Substitutions in a minibinder against an archaeal Asp23/Gls24 family protein

The site on this envelope stress response protein is built mostly from β-strands, where aromatic and aliphatic side chains lie among histidine, asparagine and lysine. A helical binder has to cover the nonpolar patches while finding partners for the polar groups it buries. All structures and binding outcomes described here come from computation, not measurement.

Target sequence: MITPDFAAYAIGIDVHFHRAVSVADLTGKVEGLLSRIASECVTAGAYLIGHIKCVVETDDKGYLAVSVVDAARPPQKRGGLEEGFGEADIIVNVLLYGLSRSRIQEIVDPLVHEMLSFPGAHLHIEDLEKEHQHEDHGDHDHEHGHHHDHH

Starting binder, 73 residues: SVEVDVLHYLSDNFVLKPEDNKKLIEAMKEVIKNPTKEGILKAMIDFVKAIGADSDEVIKEIEEFVDEVLKRN

A model of the two together, with the target as the first chain:
């Protein structure tokens, strides 16, 4: 049974690798991150996970998409990364029932900082759902008294 | 349940962006309102159209999924 009280939280991470990163290591960290988010959300009271997803995109070395819909099952993977990229755009996207958005954020943000820490990597982290909500105030329809040109 | 199976099918089989969460929620509301074969199929097809993934192959796979999920539930 699905209720209208879905909670969603998304975070964007721009990573600059100052040292070569192992594709296997990055893939394992992403899988571990999503499994930890799933288990901690369930422990915190989430009673239905819709999805916990992570997409890693590079310019020319492919992409990796990982998804968890059930905390008791291993993450599913699509795509693949090749070695040799120096930057990646990572998006973590959570949809579930049973926790507020702020509770999801309290779980996700520390895990991202902990588990996506790479030697010689610089992370820029951003709450994507908040930016999308702010975008509405003037981009494509009408005037609300300010401007916001993020997409 | 059928609704959970639909939700997880759509989540697992498409690379969804954060802006797609609202579209998925709307599709699931329609599934809940109209839990018939035709209603579920329409909601899922409307969703894949909304995310730009509505190829003939995807529509065929959705038709097969709907038949299977209704049979096992």
């Amino acid at each position: 049974m699905i209720t209208p009280d879905f909670a969603a939280y998304a975070i964007g991470i721009d990573v600059h690798f100052h040292r070569a990163v192992s594709v296997a290591d990055l893939t394992g960290k992403v899988e571990g991150l999503l499994s930890r988010i799933a288990s901690e959300c369930v422990t915190a009271g989430a009673y239905l996970i819709g999805h916990i997803k992570c997409v890693v995109e590079t310019d020319d070395k492919g992409y990796l998409a990982v998804s968890v819909v059930d905390a008791a099952r291993p993450p599913q993977k699509r795509g693949g990364l090749e070695e040799g990229f120096g930057e990646a755009d990572i998006i973590v996207n959570v949809l579930l029932y049973g926790l507020s958005r702020s509770r999801i954020q309290e779980i996700v943000d520390p895990l991202v900082h902990e588990m996506l820490s790479f030697p010689g990597a610089h992370l820029h982290i951003e709450d994507l759902e908040k930016e999308h909500q702010h975008e509405d105030h003037g981009d494509h329809d009408h005037e609300h008294g300010h401007h916001h040109d993020h997409h | 349940s059928v609704e959970v199976d639909v939700l997880h099918y759509l989540s697992d089989n498409f690379v969804l962006k954060p802006e797609d969460n609202k579209k998925l929620i709307e599709a699931m509301k329609e599934v809940i309102k109209n839990p018939t074969k035709e209603g579920i199929l329409k909601a899922m097809i409307d969703f894949v159209k909304a995310i730009g993934a509505d190829s003939d192959e995807v529509i065929k796979e959705i038709e097969e999924f709907v038949d299977e999920v209704l049979k096992r539930n």

The binder meets the target through its first two helices and the loop between them. Each candidate is compared with the baseline, the best design so far, and its substitutions are carried forward only if it ranks higher.

1. V4I/H8R ranks lower than the starting design. Both substitutions lie in the binder's first helix. Ile4 rests on target Leu48, as valine does. Arg8 forms a salt bridge with target Asp70 but gives up histidine's hydrogen bonds to the backbone of Ile49 and Val69 and its packing against Gly50 and Val69. The new charge pair may be poor compensation for a closely fitted ring.

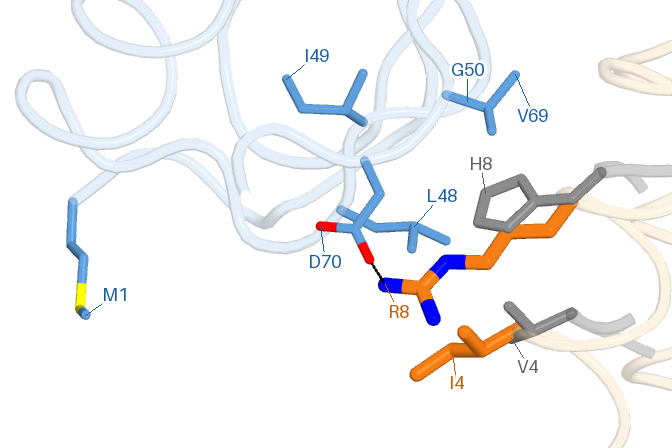
H8R and V4I near target Leu48, Ile49, Gly50, Val69 and Asp70, with old side chains gray, new ones orange and target residues blue. Only one of the repeated predictions is pictured each time, with dashes for its possible hydrogen bonds; some don't hold up in repeat predictions, and the text doesn't count them.

2. With S11T/I25K, predicted affinity falls sharply, and no reliable binding arrangement emerges. In the baseline, binder Ser11 hydrogen-bonds to target His51, while Ile25 in the second helix lies against target Phe6 and Leu95. Threonine's extra methyl could crowd the polar site, and lysine brings charge to a hydrophobic one; either could be responsible.

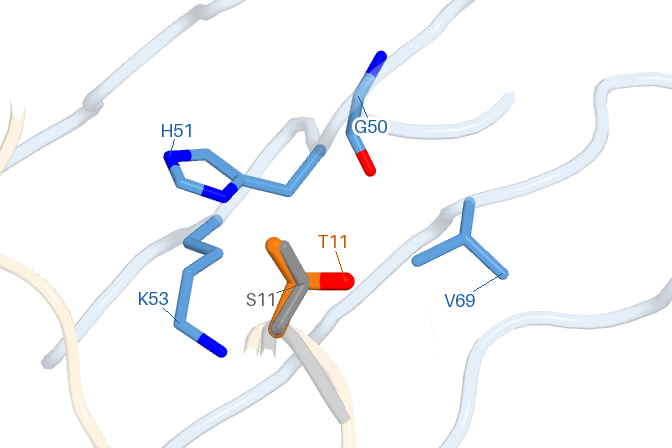
S11T overlaid on the baseline pose, beside target Gly50, His51, Lys53 and Val69.

3. V4I/L16F leaves the ranking about level, so the baseline stays. Binder Ile4 again meets target Leu48. In the loop, Phe16 finds no lasting partner where leucine lies against target Lys53, and nearby contacts are both gained and lost. Isoleucine seems tolerable at position 4, which points toward H8R as the liability in the first candidate.

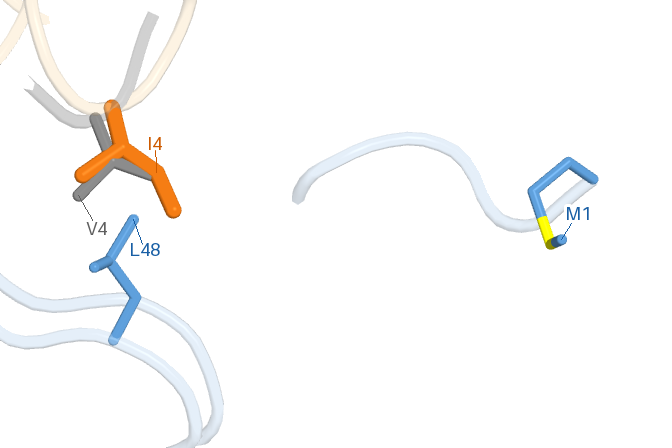
V4I with target Met1 and Leu48.

4. F14W/N21Y/L24T is predicted to destabilize the complex severely. The model no longer places the binder with confidence. Baseline Asn21, in the second helix, fits against target Ala8 and Leu95 and hydrogen-bonds to His51 and Asn93, a space probably too tight for tyrosine. Threonine may also cover target Leu95 less well than Leu24 does, while Phe14 bonds to target Lys53 through its backbone. The individual effects cannot be separated.

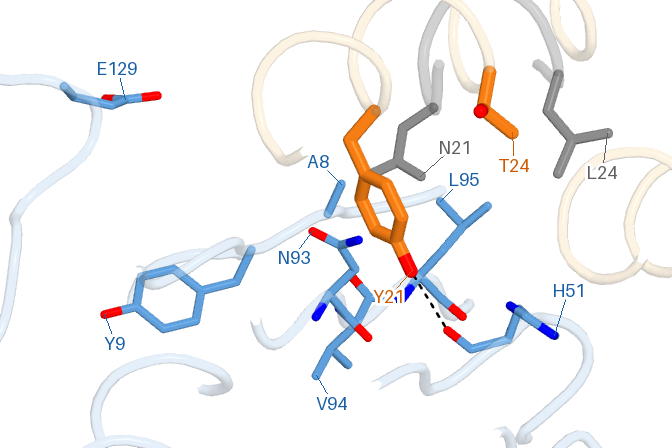
N21Y and L24T near target Ala8, His51, Asn93 and Leu95.

5. The modelled interface deteriorates with H8R/D12E/L16D. Binder Arg8 again pairs with target Asp70 and this time keeps the Val69 contacts, but loses Ile49 and Gly50. Glu12 retains aspartate's packing on target Val69 and adds a backbone hydrogen bond to Lys53. Asp16 forms salt bridges with target Lys53 and Arg78 and a hydrogen bond to Tyr63. These attractive pairings may not repay the cost of stripping water from charged groups and losing the histidine.

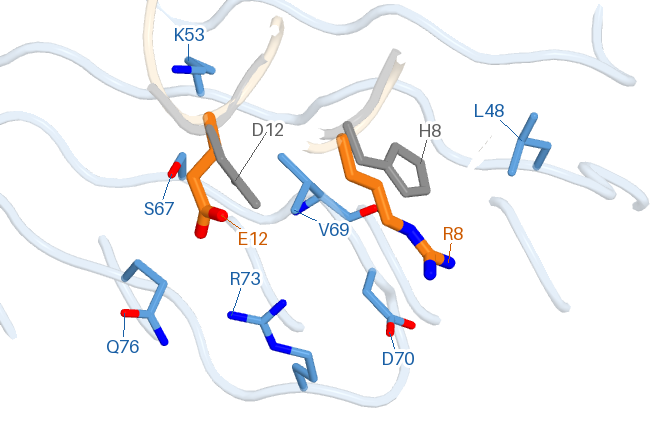
H8R and D12E near target Lys53, Ser67, Val69 and Asp70.

6. I25G alone ranks far lower, with no dependable docked structure. Glycine removes the binder side chain that covers target Phe6 and Leu95, and it also tends to weaken helices. Both effects are plausible, and the result marks position 25 as important.

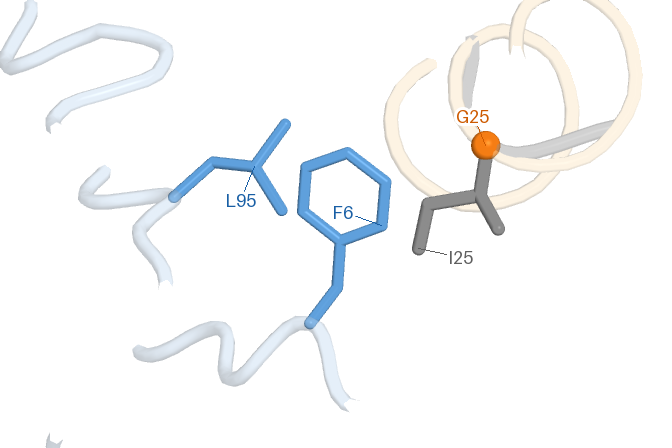
I25G superimposed on the baseline pose, with target Phe6 and Leu95.

7. For D12Y/K17G, predicted affinity is lower. Binder Tyr12 gives up aspartate's packing on target Val69 and makes a backbone hydrogen bond to Arg78. Gly17, like lysine, only grazes target Asn93, and binder His8 loses contact with Gly50. A less settled first helix or a more flexible loop could account for the decline.

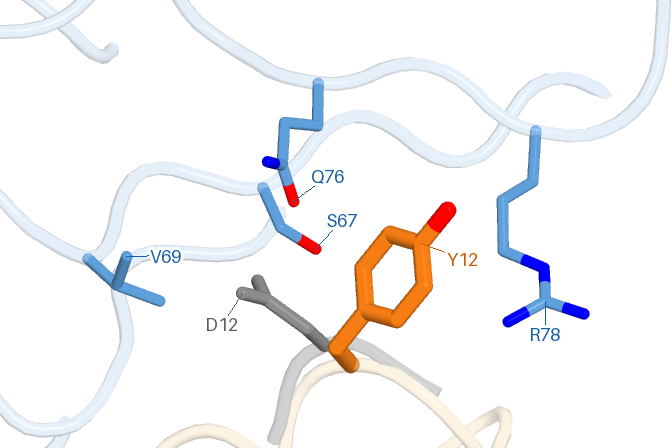
D12Y beside target Ser67, Val69, Gln76 and Arg78.

8. N21Q brings a steep fall in predicted affinity. The binder's placement becomes uncertain, although glutamine keeps the amide and adds just a methylene. Reaching target His51 and Asn93 while fitting against Ala8 and Leu95 apparently depends on the length of asparagine.

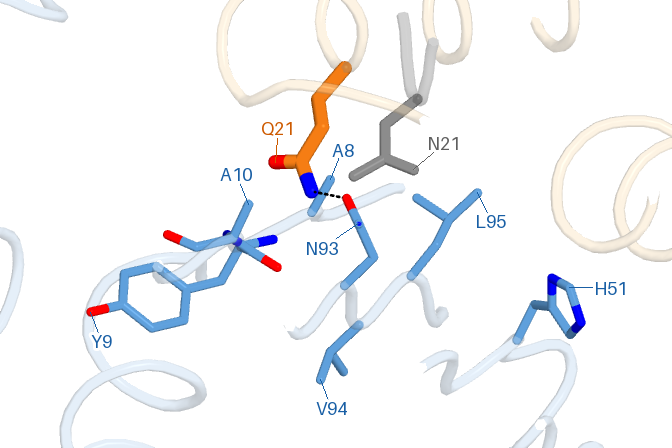
N21Q among target Ala8, His51, Asn93 and Leu95.

9. E3R/F14Y/I25T also ranks far lower and yields no trustworthy pose. Baseline Glu3 only brushes target Ile2, and Phe14's hydrogen bond uses its backbone. The likeliest cause is therefore the smaller, more polar threonine facing target Phe6 and Leu95. That reading fits the other substitutions at position 25, though this candidate does not isolate it.

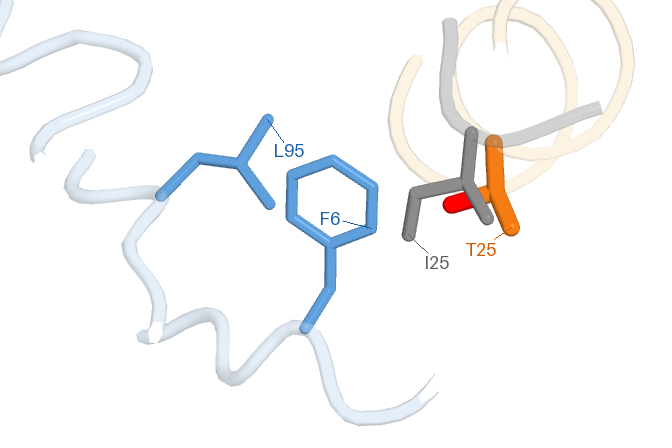
I25T laid over the baseline pose, next to target Phe6 and Leu95.

10. K17I is predicted to destabilize the complex. This binder loop position trades a glancing contact with target Asn93 for packing on His148 in the histidine-rich tail. The binder shifts, and its His8 loses target Gly50. A contact with a probably flexible tail may be worth little against that disturbance.

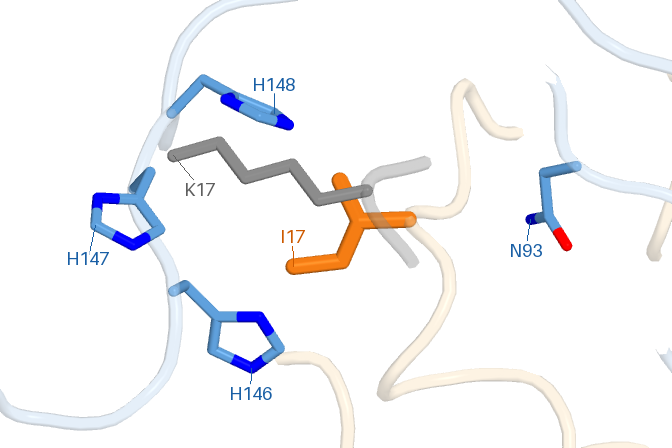
K17I with target Asn93, His146, His147 and His148.

11. Under E3Y/L7T/I32A, the modelled interface deteriorates drastically, leaving no well-defined complex. Baseline Leu7 covers target Phe6 and Gly50, and Ile32 touches target Ile2. Shrinking both plausibly removes too much hydrophobic surface, although a bulky tyrosine at the marginal position 3 could contribute.

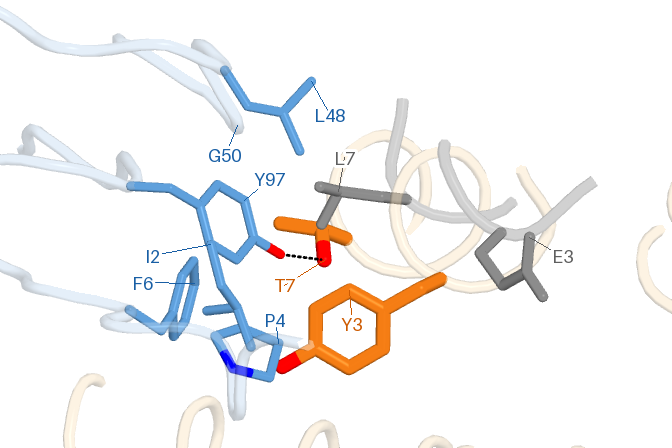
L7T and E3Y near target Ile2, Phe6, Leu48 and Gly50.

12. K22Q ranks higher and becomes the baseline. Neither lysine nor glutamine at this second-helix position has a persistent target partner, though binder Leu7 now also reaches target Leu48. Removing a positive charge may act indirectly, but the contacts offer no clear explanation.

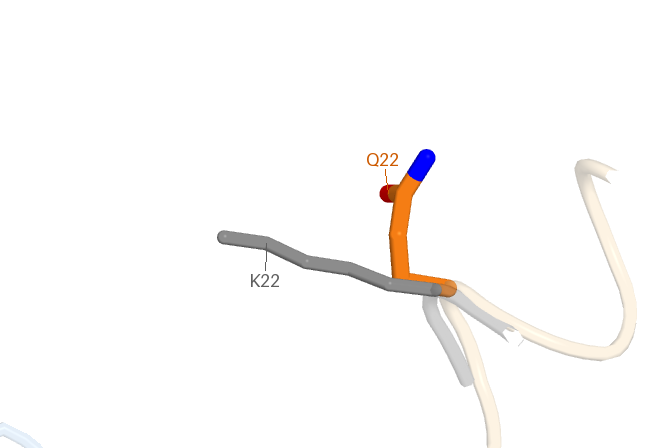
K22Q, with no target residue near enough to be drawn.

13. Predicted affinity rises with V4T/D20E, and both substitutions are kept. Binder Thr4, similar in shape to valine, stays on target Leu48. Position 20 remains out of steady contact, though glutamate generally suits a helix better than aspartate. The pose shifts: binder Val15 gains packing on target His51 and a backbone hydrogen bond to Lys53, and Met28 meets Phe6. Meanwhile Leu7 leaves Phe6, and Asp12 leaves Val69 and Arg78. The new seating may explain the gain, but neither substitution can be credited alone.

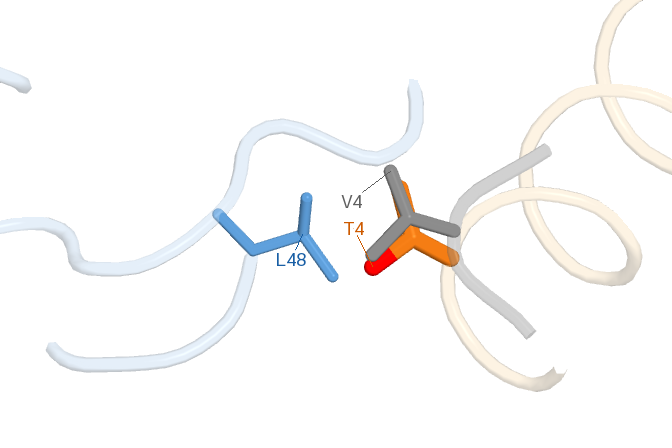
V4T beside target Leu48.

14. E19R/K23P/A53V is predicted to stabilize the complex and is carried forward. Binder positions 19 and 23 lie in the second helix and position 53 in a loop, and none holds a steady target contact before or after. The interface does not explain this result, and proline within a helix, usually disruptive, should not be taken as a general recipe.

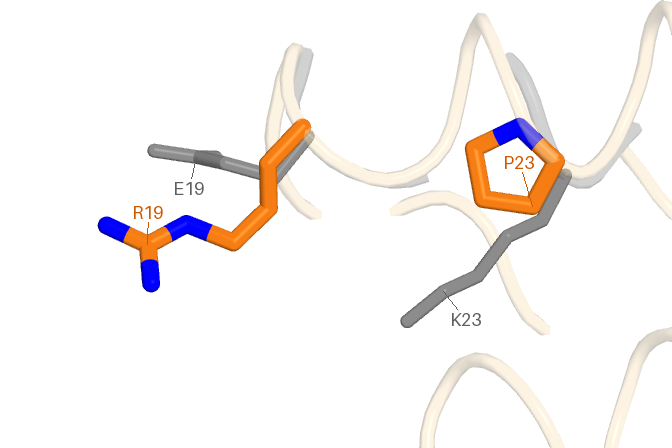
E19R and K23P, with no target residue within drawing range.

15. The modelled interface improves with L7I/K29R, giving a new baseline. Binder Ile7 packs against target Phe6 and Gly50, whereas leucine meets Leu48 and Gly50. Arg29 turns lysine's fleeting approach to target Asp5 into a salt bridge. Binder Ser11 and Asn21 also gain hydrogen bonds to target Lys53 and Glu129, respectively, and Ile32 reaches Tyr97. Better shape matching and the added charge pair could both contribute.

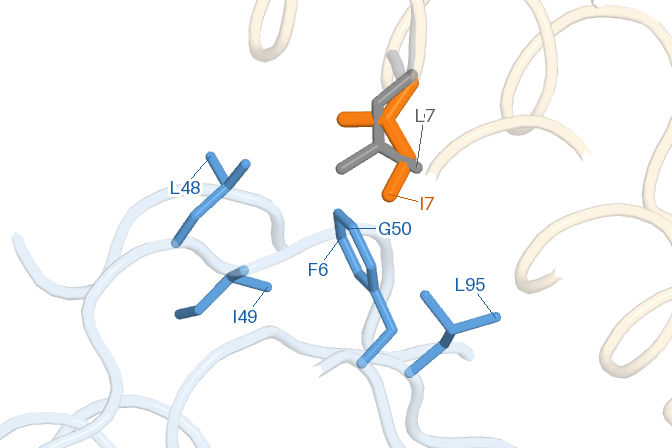
L7I among target Phe6, Leu48, Ile49, Gly50 and Leu95.

16. With H8Y/N21S, predicted affinity is much lower. Binder Tyr8 keeps target Val69 but loses Gly50 and the hydrogen bond to the Ile49 backbone. Ser21 still bonds to target Asn93, but no longer to His51 or Glu129, and loses the packing on Ala8 and Leu95. Tyrosine seems too large for its site and serine too short, though their shares of the loss are unknown.

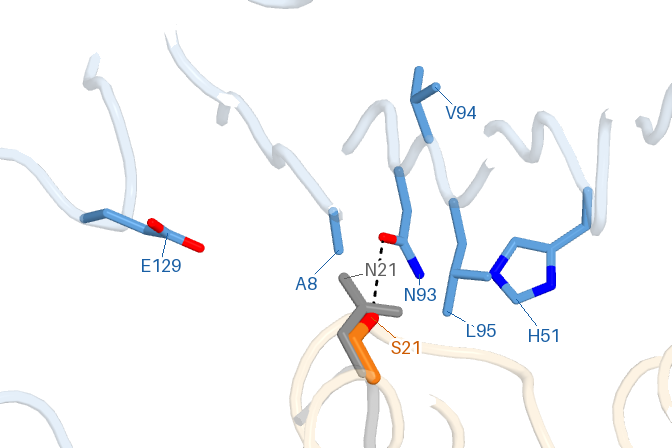
N21S near target Ala8, His51, Asn93, Leu95 and Glu129.

The best design overall is candidate 15, carrying V4T/L7I/E19R/D20E/K22Q/K23P/K29R/A53V. It ranks far higher than the start, and its interface is predicted with confidence.

Final sequence: SVETDVIHYLSDNFVLKPRENQPLIEAMREVIKNPTKEGILKAMIDFVKAIGVDSDEVIKEIEEFVDEVLKRN

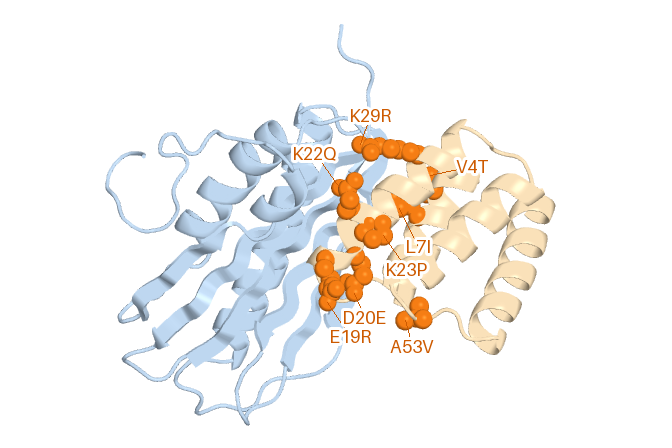
The final complex, with the target pale blue, the binder pale orange and side chains that differ from the start as orange spheres.

Against this target, the predictions favor a precisely sized polar center. Binder Asn21 links target His51, Asn93 and Glu129, and every candidate replacing it ranks far lower. His8 fits against target Gly50 and Val69 while bonding to the Ile49 backbone, and the small Ser11 bonds to His51 and Lys53. The evidence for keeping these last two comes only from combined substitutions.

Around that center, the predictions favor hydrophobic cover. Binder Ile7, Leu24, Ile25, Met28 and Ile32 spread over target Phe6, Leu95 and Tyr97, while Val15 rests on His51 and Pro18 on Ala10, Ile91 and Asn93. Position 4 accepts any of the β-branched residues tried against target Leu48, and Arg29 suits target Asp5 at the edge. The changes to avoid are resizing Asn21, putting small or polar residues at position 25, thinning the hydrophobic cover, and trading His8's close fit for a salt bridge.